Side-chain swaps in a minibinder for a cold-shock protein

The target is a cold-shock DNA-binding family protein from Hyphomicrobiales.

Target sequence: MTIGTVKFFNATKGFGFIQPDDGAADVFVHISAVERAGMRTIVEGQKLSFDVVRDNRSGKSAAENLQAA

Starting binder sequence: SVHLSEKNKRILYDIFKNNPNDVVDQVVTGLLKPDPETGTTYPVEDVIEIADKLPSAKKSRVLESIERAQRRFLAEYLLSLQ

Folding the sequences together gives this model.
Amino acid sequence: MTIGTVKFFNATKGFGFIQPDDGAADVFVHISAVERAGMRTIVEGQKLSFDVVRDNRSGKSAAENLQAA
Amino acid sequence: SVHLSEKNKRILYDIFKNNPNDVVDQVVTGLLKPDPETGTTYPVEDVIEIADKLPSAKKSRVLESIERAQRRFLAEYLLSLQ
């Protein structure tokens, strides 16, 4: 579980990035993860808790299990 | 066509400058991936404008990432016509 702040989110392109509070690399977030959390969208400056999940096939990481923080 | 706002260009500059190359590639891919319904994307010129302001090594990485994304998406489009 990681706490971070939405750095940017483009609802039309369906992606954004979250800046972790601990100074780790920014984390990709897809709109499908936002929708699974029951949110219509997320916005710059919004604080969230999330998990960083690595896709073994691509080796890329993304935010999942978003919650208000 | 939709252009990046000046605020978003500043945010993207920071992401490109301060993150590892795999994050840079994810950002460029997301910005340039064509909308599957409309075929629209941000103009590549907006991303190049940001890259021109970056330190030399990061500028080179972003430009390489743009080239790879454009080749990938063109190839995907051409294959979809078969």
């Amino acid at each position: 579980m990681t706490i971070g702040t939405v750095k940017f989110f483009n609802a039309t392109k369906g992606f954004g990035f979250i800046q972790p509070d601990d100074g780790a690399a920014d984390v990709f977030v897809h709109i499908s993860a936002v929708e699974r959390a029951g949110m219509r969208t997320i916005v710059e400056g919004q604080k969230l808790s999330f998990d960083v999940v690595r896709d073994n096939r691509s080796g890329k990481s993304a935010a999942e299990n978003l919650q208000a923080a | 066509s939709v252009h990046l706002s000046e605020k978003n260009k500043r945010i993207l500059y920071d992401i490109f400058k301060n993150n590892p190359n795999d994050v840079v590639d994810q950002v460029v891919t997301g910005l340039l991936k064509p909308d599957p319904e409309t075929g629209t994307t941000y103009p590549v010129e907006d991303v190049i404008e940001i890259a021109d302001k970056l330190p030399s090594a990061k500028k080179s990485r972003v430009l390489e990432s743009i080239e790879r994304a454009q080749r990938r998406f063109l190839a995907e489009y051409l294959l979809s016509l078969q």

All structures and outcomes here are computed predictions, untested by experiment.

Round 1 tries V23H, and the prediction is that it weakens binding. Binder Val23, in helix 2, rests against target Phe17, and with histidine there the model finds no reliable binding position. A larger, more polar side chain probably suits this aromatic surface poorly. The starting design remains the baseline, the best design so far.

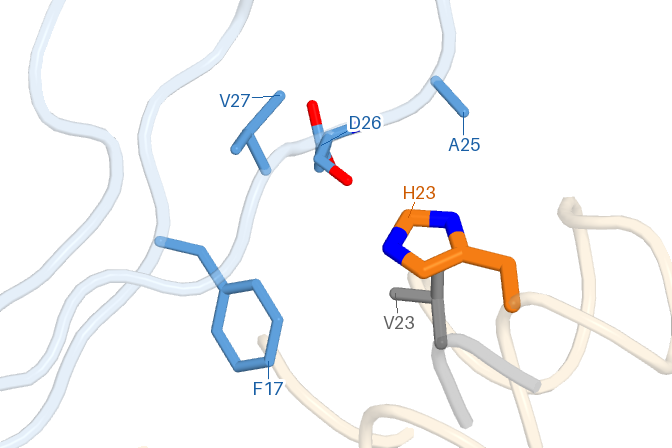
V23H near target Phe17, Ala25, Asp26 and Val27, with the old side chain gray, the new one orange and target residues blue. Throughout, dashed lines are the polar contacts of just the one model drawn; the text follows the consensus of the predictions, so the two can differ.

With K7D in round 2, the binder is predicted to hold the target less tightly. Binder Lys7, in helix 1, forms a salt bridge with target Glu44. Aspartate would turn that attraction into repulsion, which may explain why the variant cannot be placed with confidence. Lysine stays.

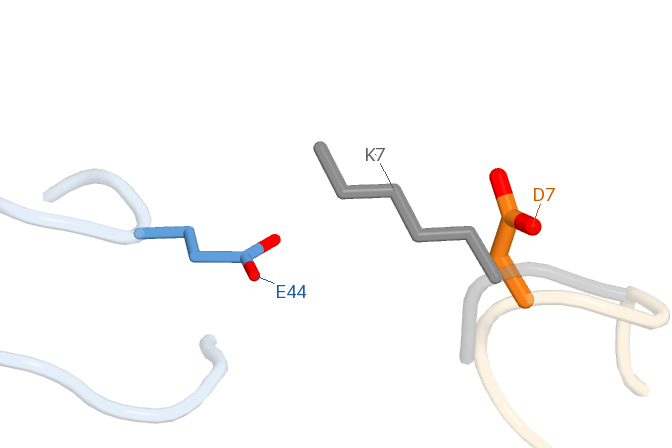
K7D beside target Glu44.

Once I11E and D35W are in the sequence in round 3, affinity is expected to be lower. Binder Ile11 lies against target Lys7 and Phe8, while binder Asp35, in a loop, only grazes target Lys13. The variant's docking is uncertain. Putting a charge against Phe8 is a plausible cost, but the two swaps cannot be judged separately, and both are dropped.

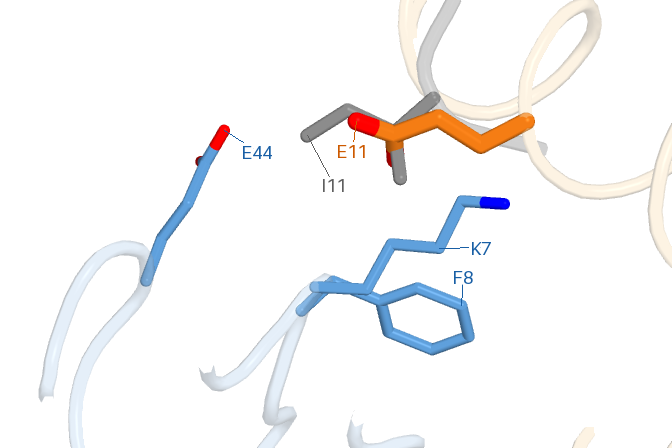
I11E near target Lys7, Phe8 and Glu44.

Introducing A69Y in round 4 leaves predicted affinity about the same. Neither residue at this helix 4 position keeps a contact with the target. Elsewhere, the backbone of binder Gly30 gains a hydrogen bond to target Lys13, with no evident benefit. The baseline stands.

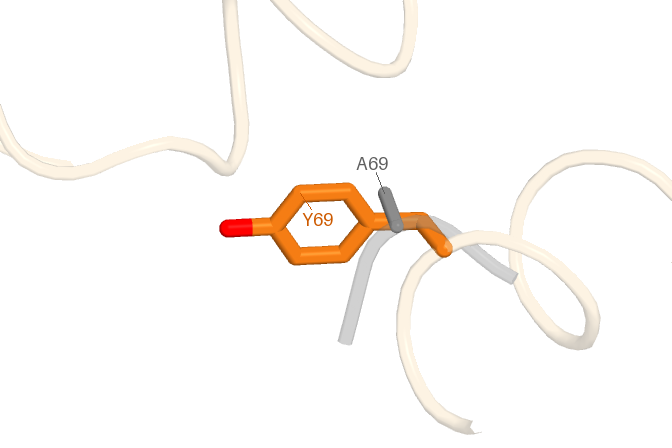
A69Y, with no target residue near enough to draw.

In round 5, the L31D variant is predicted to perform worse than the baseline. Binder Leu31, in helix 2, leans on target Phe15, and the variant has no dependable bound arrangement. Aspartate is short, charged and costly to pull out of water, so it is probably a poor partner for that ring. Leucine stays.

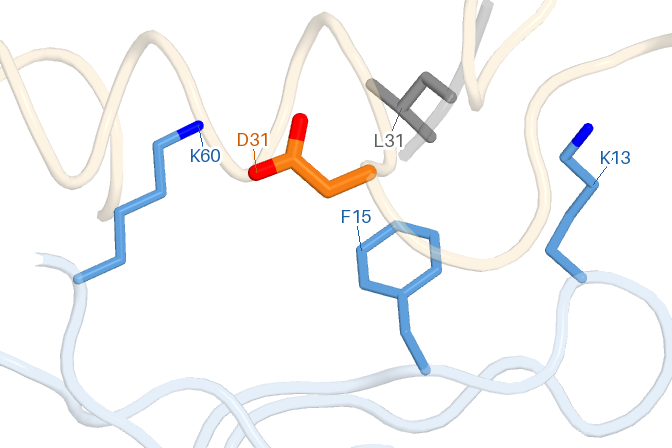
L31D laid onto the earlier design's pose, near target Lys13, Phe15 and Lys60.

Carrying I11Y and V23E in round 6, the modelled complex appears less stable than the baseline. The swaps replace the binder's aliphatic contacts with target Lys7, Phe8 and Phe17, and no clear binding mode emerges. Glutamate beside Phe17 looks unfavorable, though this round alone cannot divide the blame. Neither swap is kept.

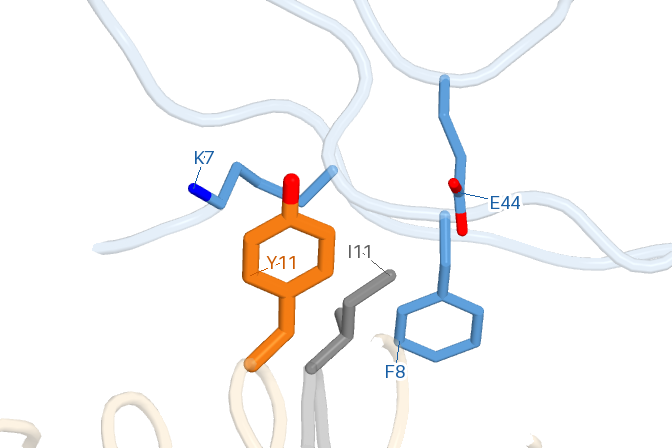
I11Y near target Lys7, Phe8 and Glu44.

Round 7 takes I11Y alone, and the prediction is that it weakens binding. Placement is again uncertain, so tyrosine is harmful even without V23E. The space beside target Lys7 and Phe8 seems to suit compact, nonpolar isoleucine better than a bulky ring with a polar tip. The baseline is unchanged.

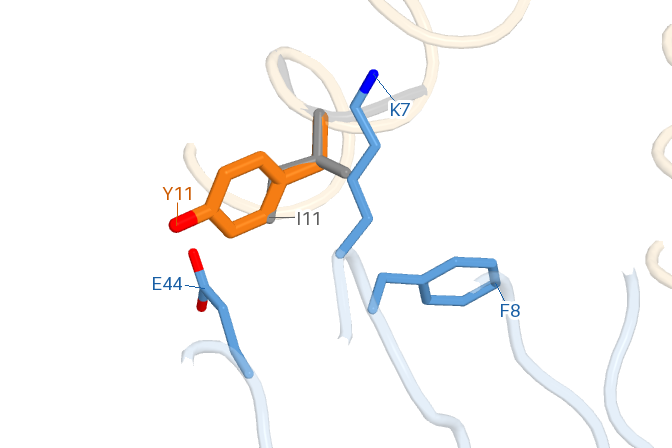
I11Y laid onto the earlier design's pose, near target Lys7, Phe8 and Glu44.

With L12F in round 8, the binder is predicted to hold the target far more tightly. Binder Leu12, in helix 1, touches target Phe8, and phenylalanine keeps the same partner. The gain probably comes from a better fit, since a broad, flat ring can offer an aromatic neighbor more surface. This variant becomes the baseline.

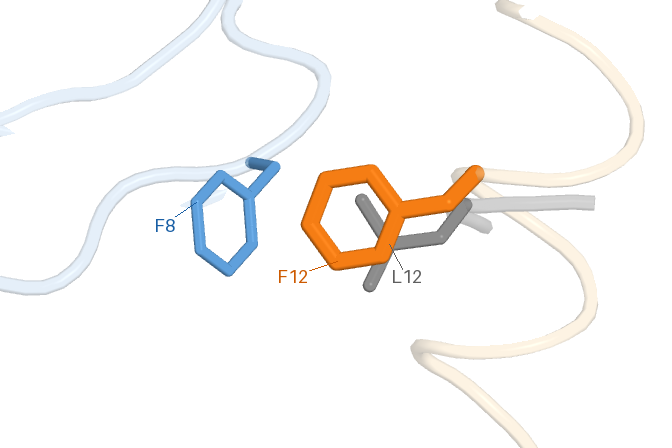
L12F beside target Phe8.

Once V2M is in the sequence in round 9, affinity is expected to be about unchanged. Binder Val2, in a loop, has no lasting target contact, whereas the longer methionine reaches target Lys13. The bond from binder Gly30 to that lysine also reappears. Added contacts need not improve a design, and the swap is left out.

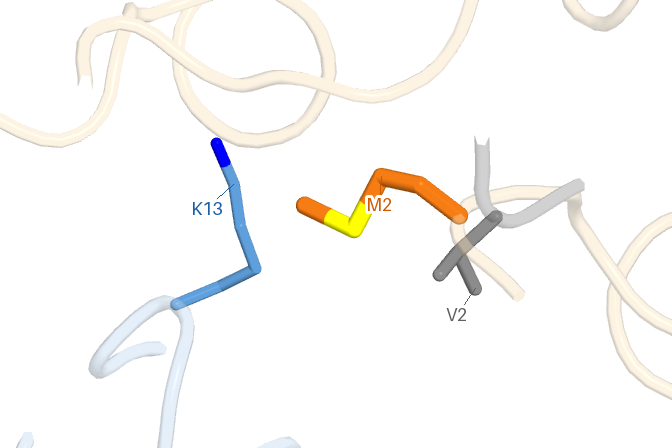
V2M beside target Lys13.

Introducing D22E and K33A in round 10 raises predicted affinity. Binder Asp22, in helix 2, only brushes target Gly59 and Lys60, and glutamate holds no steady contact. Binder loop residue 33 bonds to target Lys13 through its backbone, so alanine preserves that link while removing a positive charge near another. This may help, but neither swap is tested alone. The Gly30 bond appears too, though it also accompanies two neutral results. The contacts leave the gain unexplained, and both swaps join the baseline.

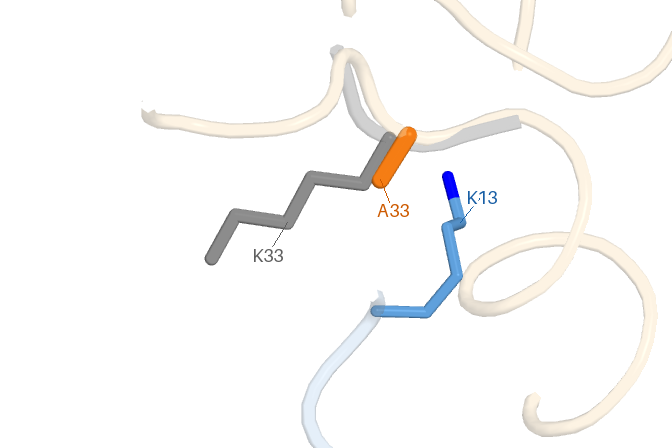
K33A beside target Lys13.

In round 11, the variant with K7Q and N8D is predicted to perform worse than the baseline. Binder Gln7 makes a hydrogen bond to target Glu44 in place of the salt bridge. Binder Asp8 touches target Phe8 as asparagine does, but brings a charge to the ring. Either change could be costly, and both are discarded.

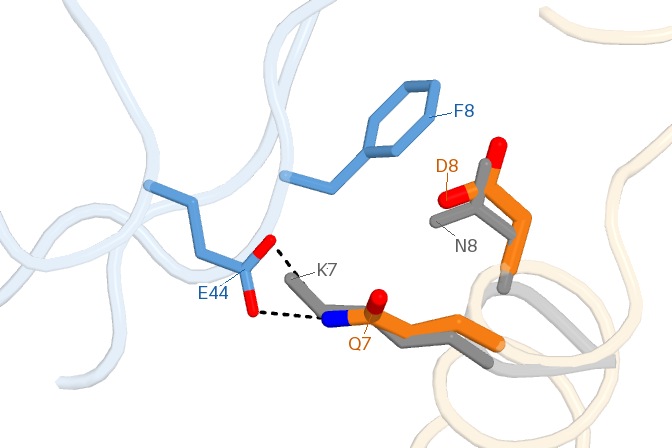
N8D and K7Q near target Phe8 and Glu44.

Carrying L31E and Y42F in round 12, the modelled complex appears far less stable than the baseline. Binder Glu31 still meets target Phe15, adds contacts with Phe8 and Asn10, and hydrogen bonds to Asn10 and, through its backbone, Lys13. Binder Phe42, lacking the tyrosine hydroxyl, loses its hydrogen bond to Asn10 and also its contact with Lys13. Elsewhere, binder Ile15 shifts from target Phe17 to Phe8, binder Gln26 shifts from target Phe28 to Phe17, and binder Asn8 leaves Phe8. A charge among the rings and a lost loop anchor may both contribute. Neither swap is kept.

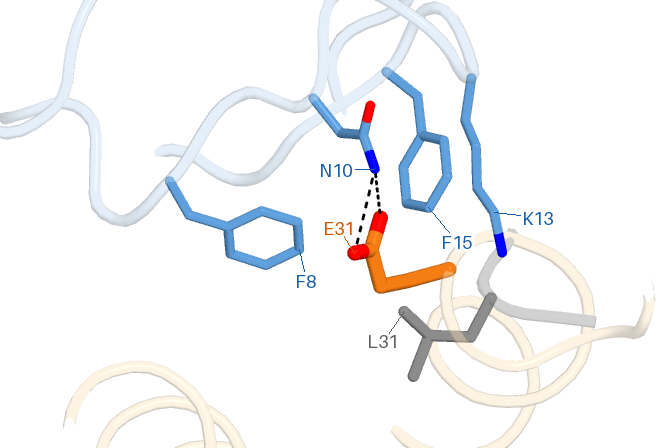
L31E among target Phe8, Asn10, Lys13 and Phe15.

Round 13 tries K7R, and the prediction is that binding stays about the same. Arginine preserves the salt bridge to target Glu44. Taken with the aspartate and glutamine variants, this suggests that positive charge matters more here than exact shape. The baseline keeps lysine.

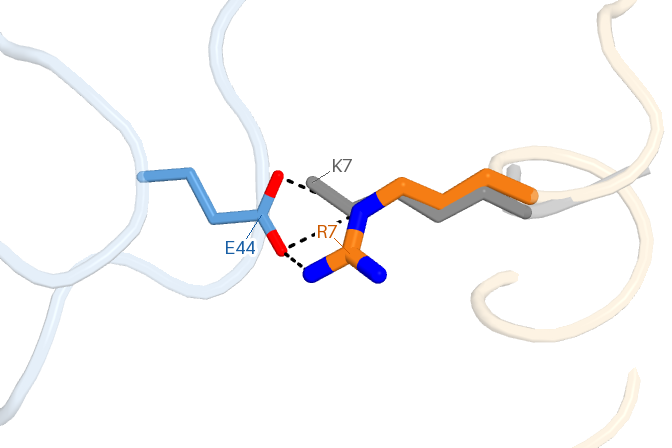
K7R beside target Glu44.

With V27A in round 14, the binder is predicted to hold the target more tightly. Alanine, in helix 2, still touches target Phe17 as valine does, and binder Phe12 now reaches target Phe15 and Phe17 as well as Phe8. Trimming one side chain apparently lets another settle further into the aromatic patch. V27A joins the baseline.

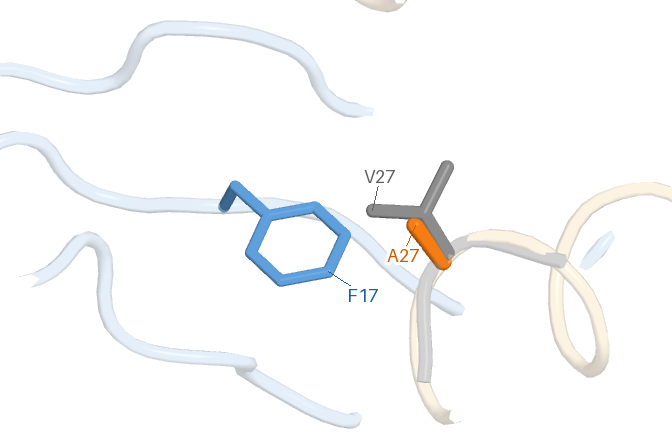
V27A beside target Phe17.

Once N19K and G30W are in the sequence in round 15, affinity is expected to be much lower. Binder Asn19, in a loop, hydrogen bonds to both the backbone and side chain of target Asp26, while binder Gly30, in helix 2, skims target Lys13 and Phe15. The variant finds no convincing position on the target. Lysine may fail to reproduce those bonds despite its favorable charge, and tryptophan may not fit where glycine sits. Both are dropped.

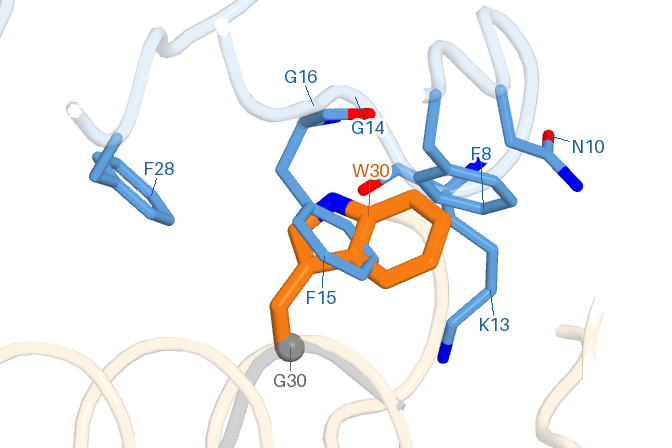
G30W laid onto the earlier design's pose, near target residues including Phe8, Asn10, Lys13 and Phe15.

Introducing F12W in round 16 lowers predicted affinity. Tryptophan keeps the contacts with target Phe8, Phe15 and Phe17, but binder Ile11 loses target Lys7 and binder Leu31 loses target Phe15. The larger ring probably props its neighbors away from the surface, so phenylalanine stays.

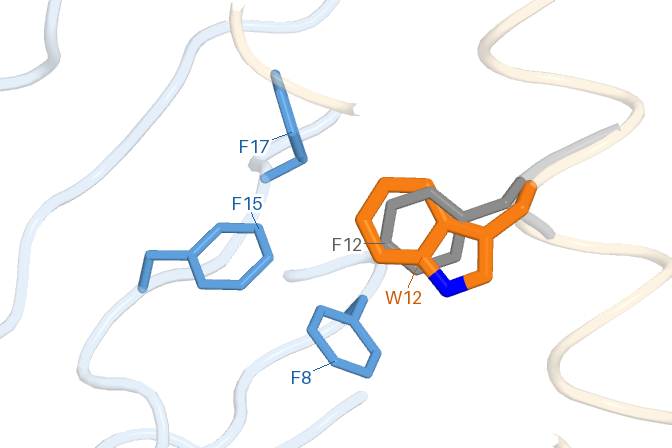
F12W among target Phe8, Phe15 and Phe17.

The best design of the series is the round 14 variant, which carries L12F, D22E, V27A and K33A and is predicted to bind far better than the start.

Final binder sequence: SVHLSEKNKRIFYDIFKNNPNEVVDQAVTGLLAPDPETGTTYPVEDVIEIADKLPSAKKSRVLESIERAQRRFLAEYLLSLQ

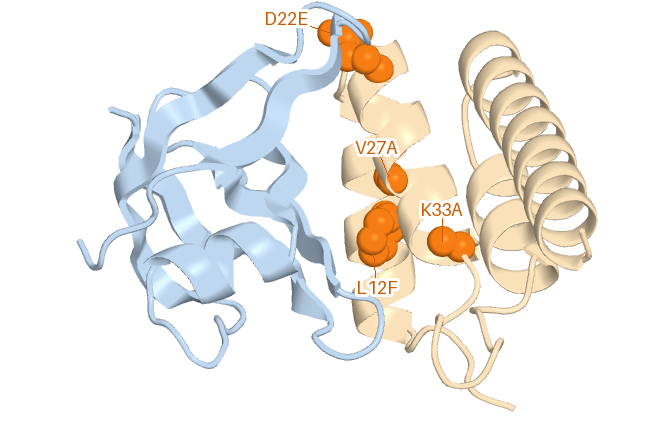
The final complex, with the target pale blue, the binder pale orange and side chains that differ from the start as orange spheres.

The predictions favor a binder that covers target Phe8, Phe15 and Phe17 with nonpolar side chains of well-matched size. At binder position 12, phenylalanine does better than leucine or tryptophan, and a small alanine at 27 appears to give it room. Binder Ile11, Ile15, Val23 and Leu31 supply the surrounding aliphatic packing, while Gln26 lies against target Phe28 and Lys60 and bonds to the backbone of Ser61.

Around that core, the predictions favor lysine or arginine at binder position 7, facing target Glu44. The best design also pairs binder Asp14 with target Lys7, binder Asn19 with target Asp26 and binder Tyr42 with target Asn10, though none of these is tested alone. Alanine suffices at binder position 33, where the backbone makes the bond. The changes to avoid are charged or polar residues against the aromatic patch, loss of the positive charge at position 7, and oversized rings at 11, 12 and possibly 30.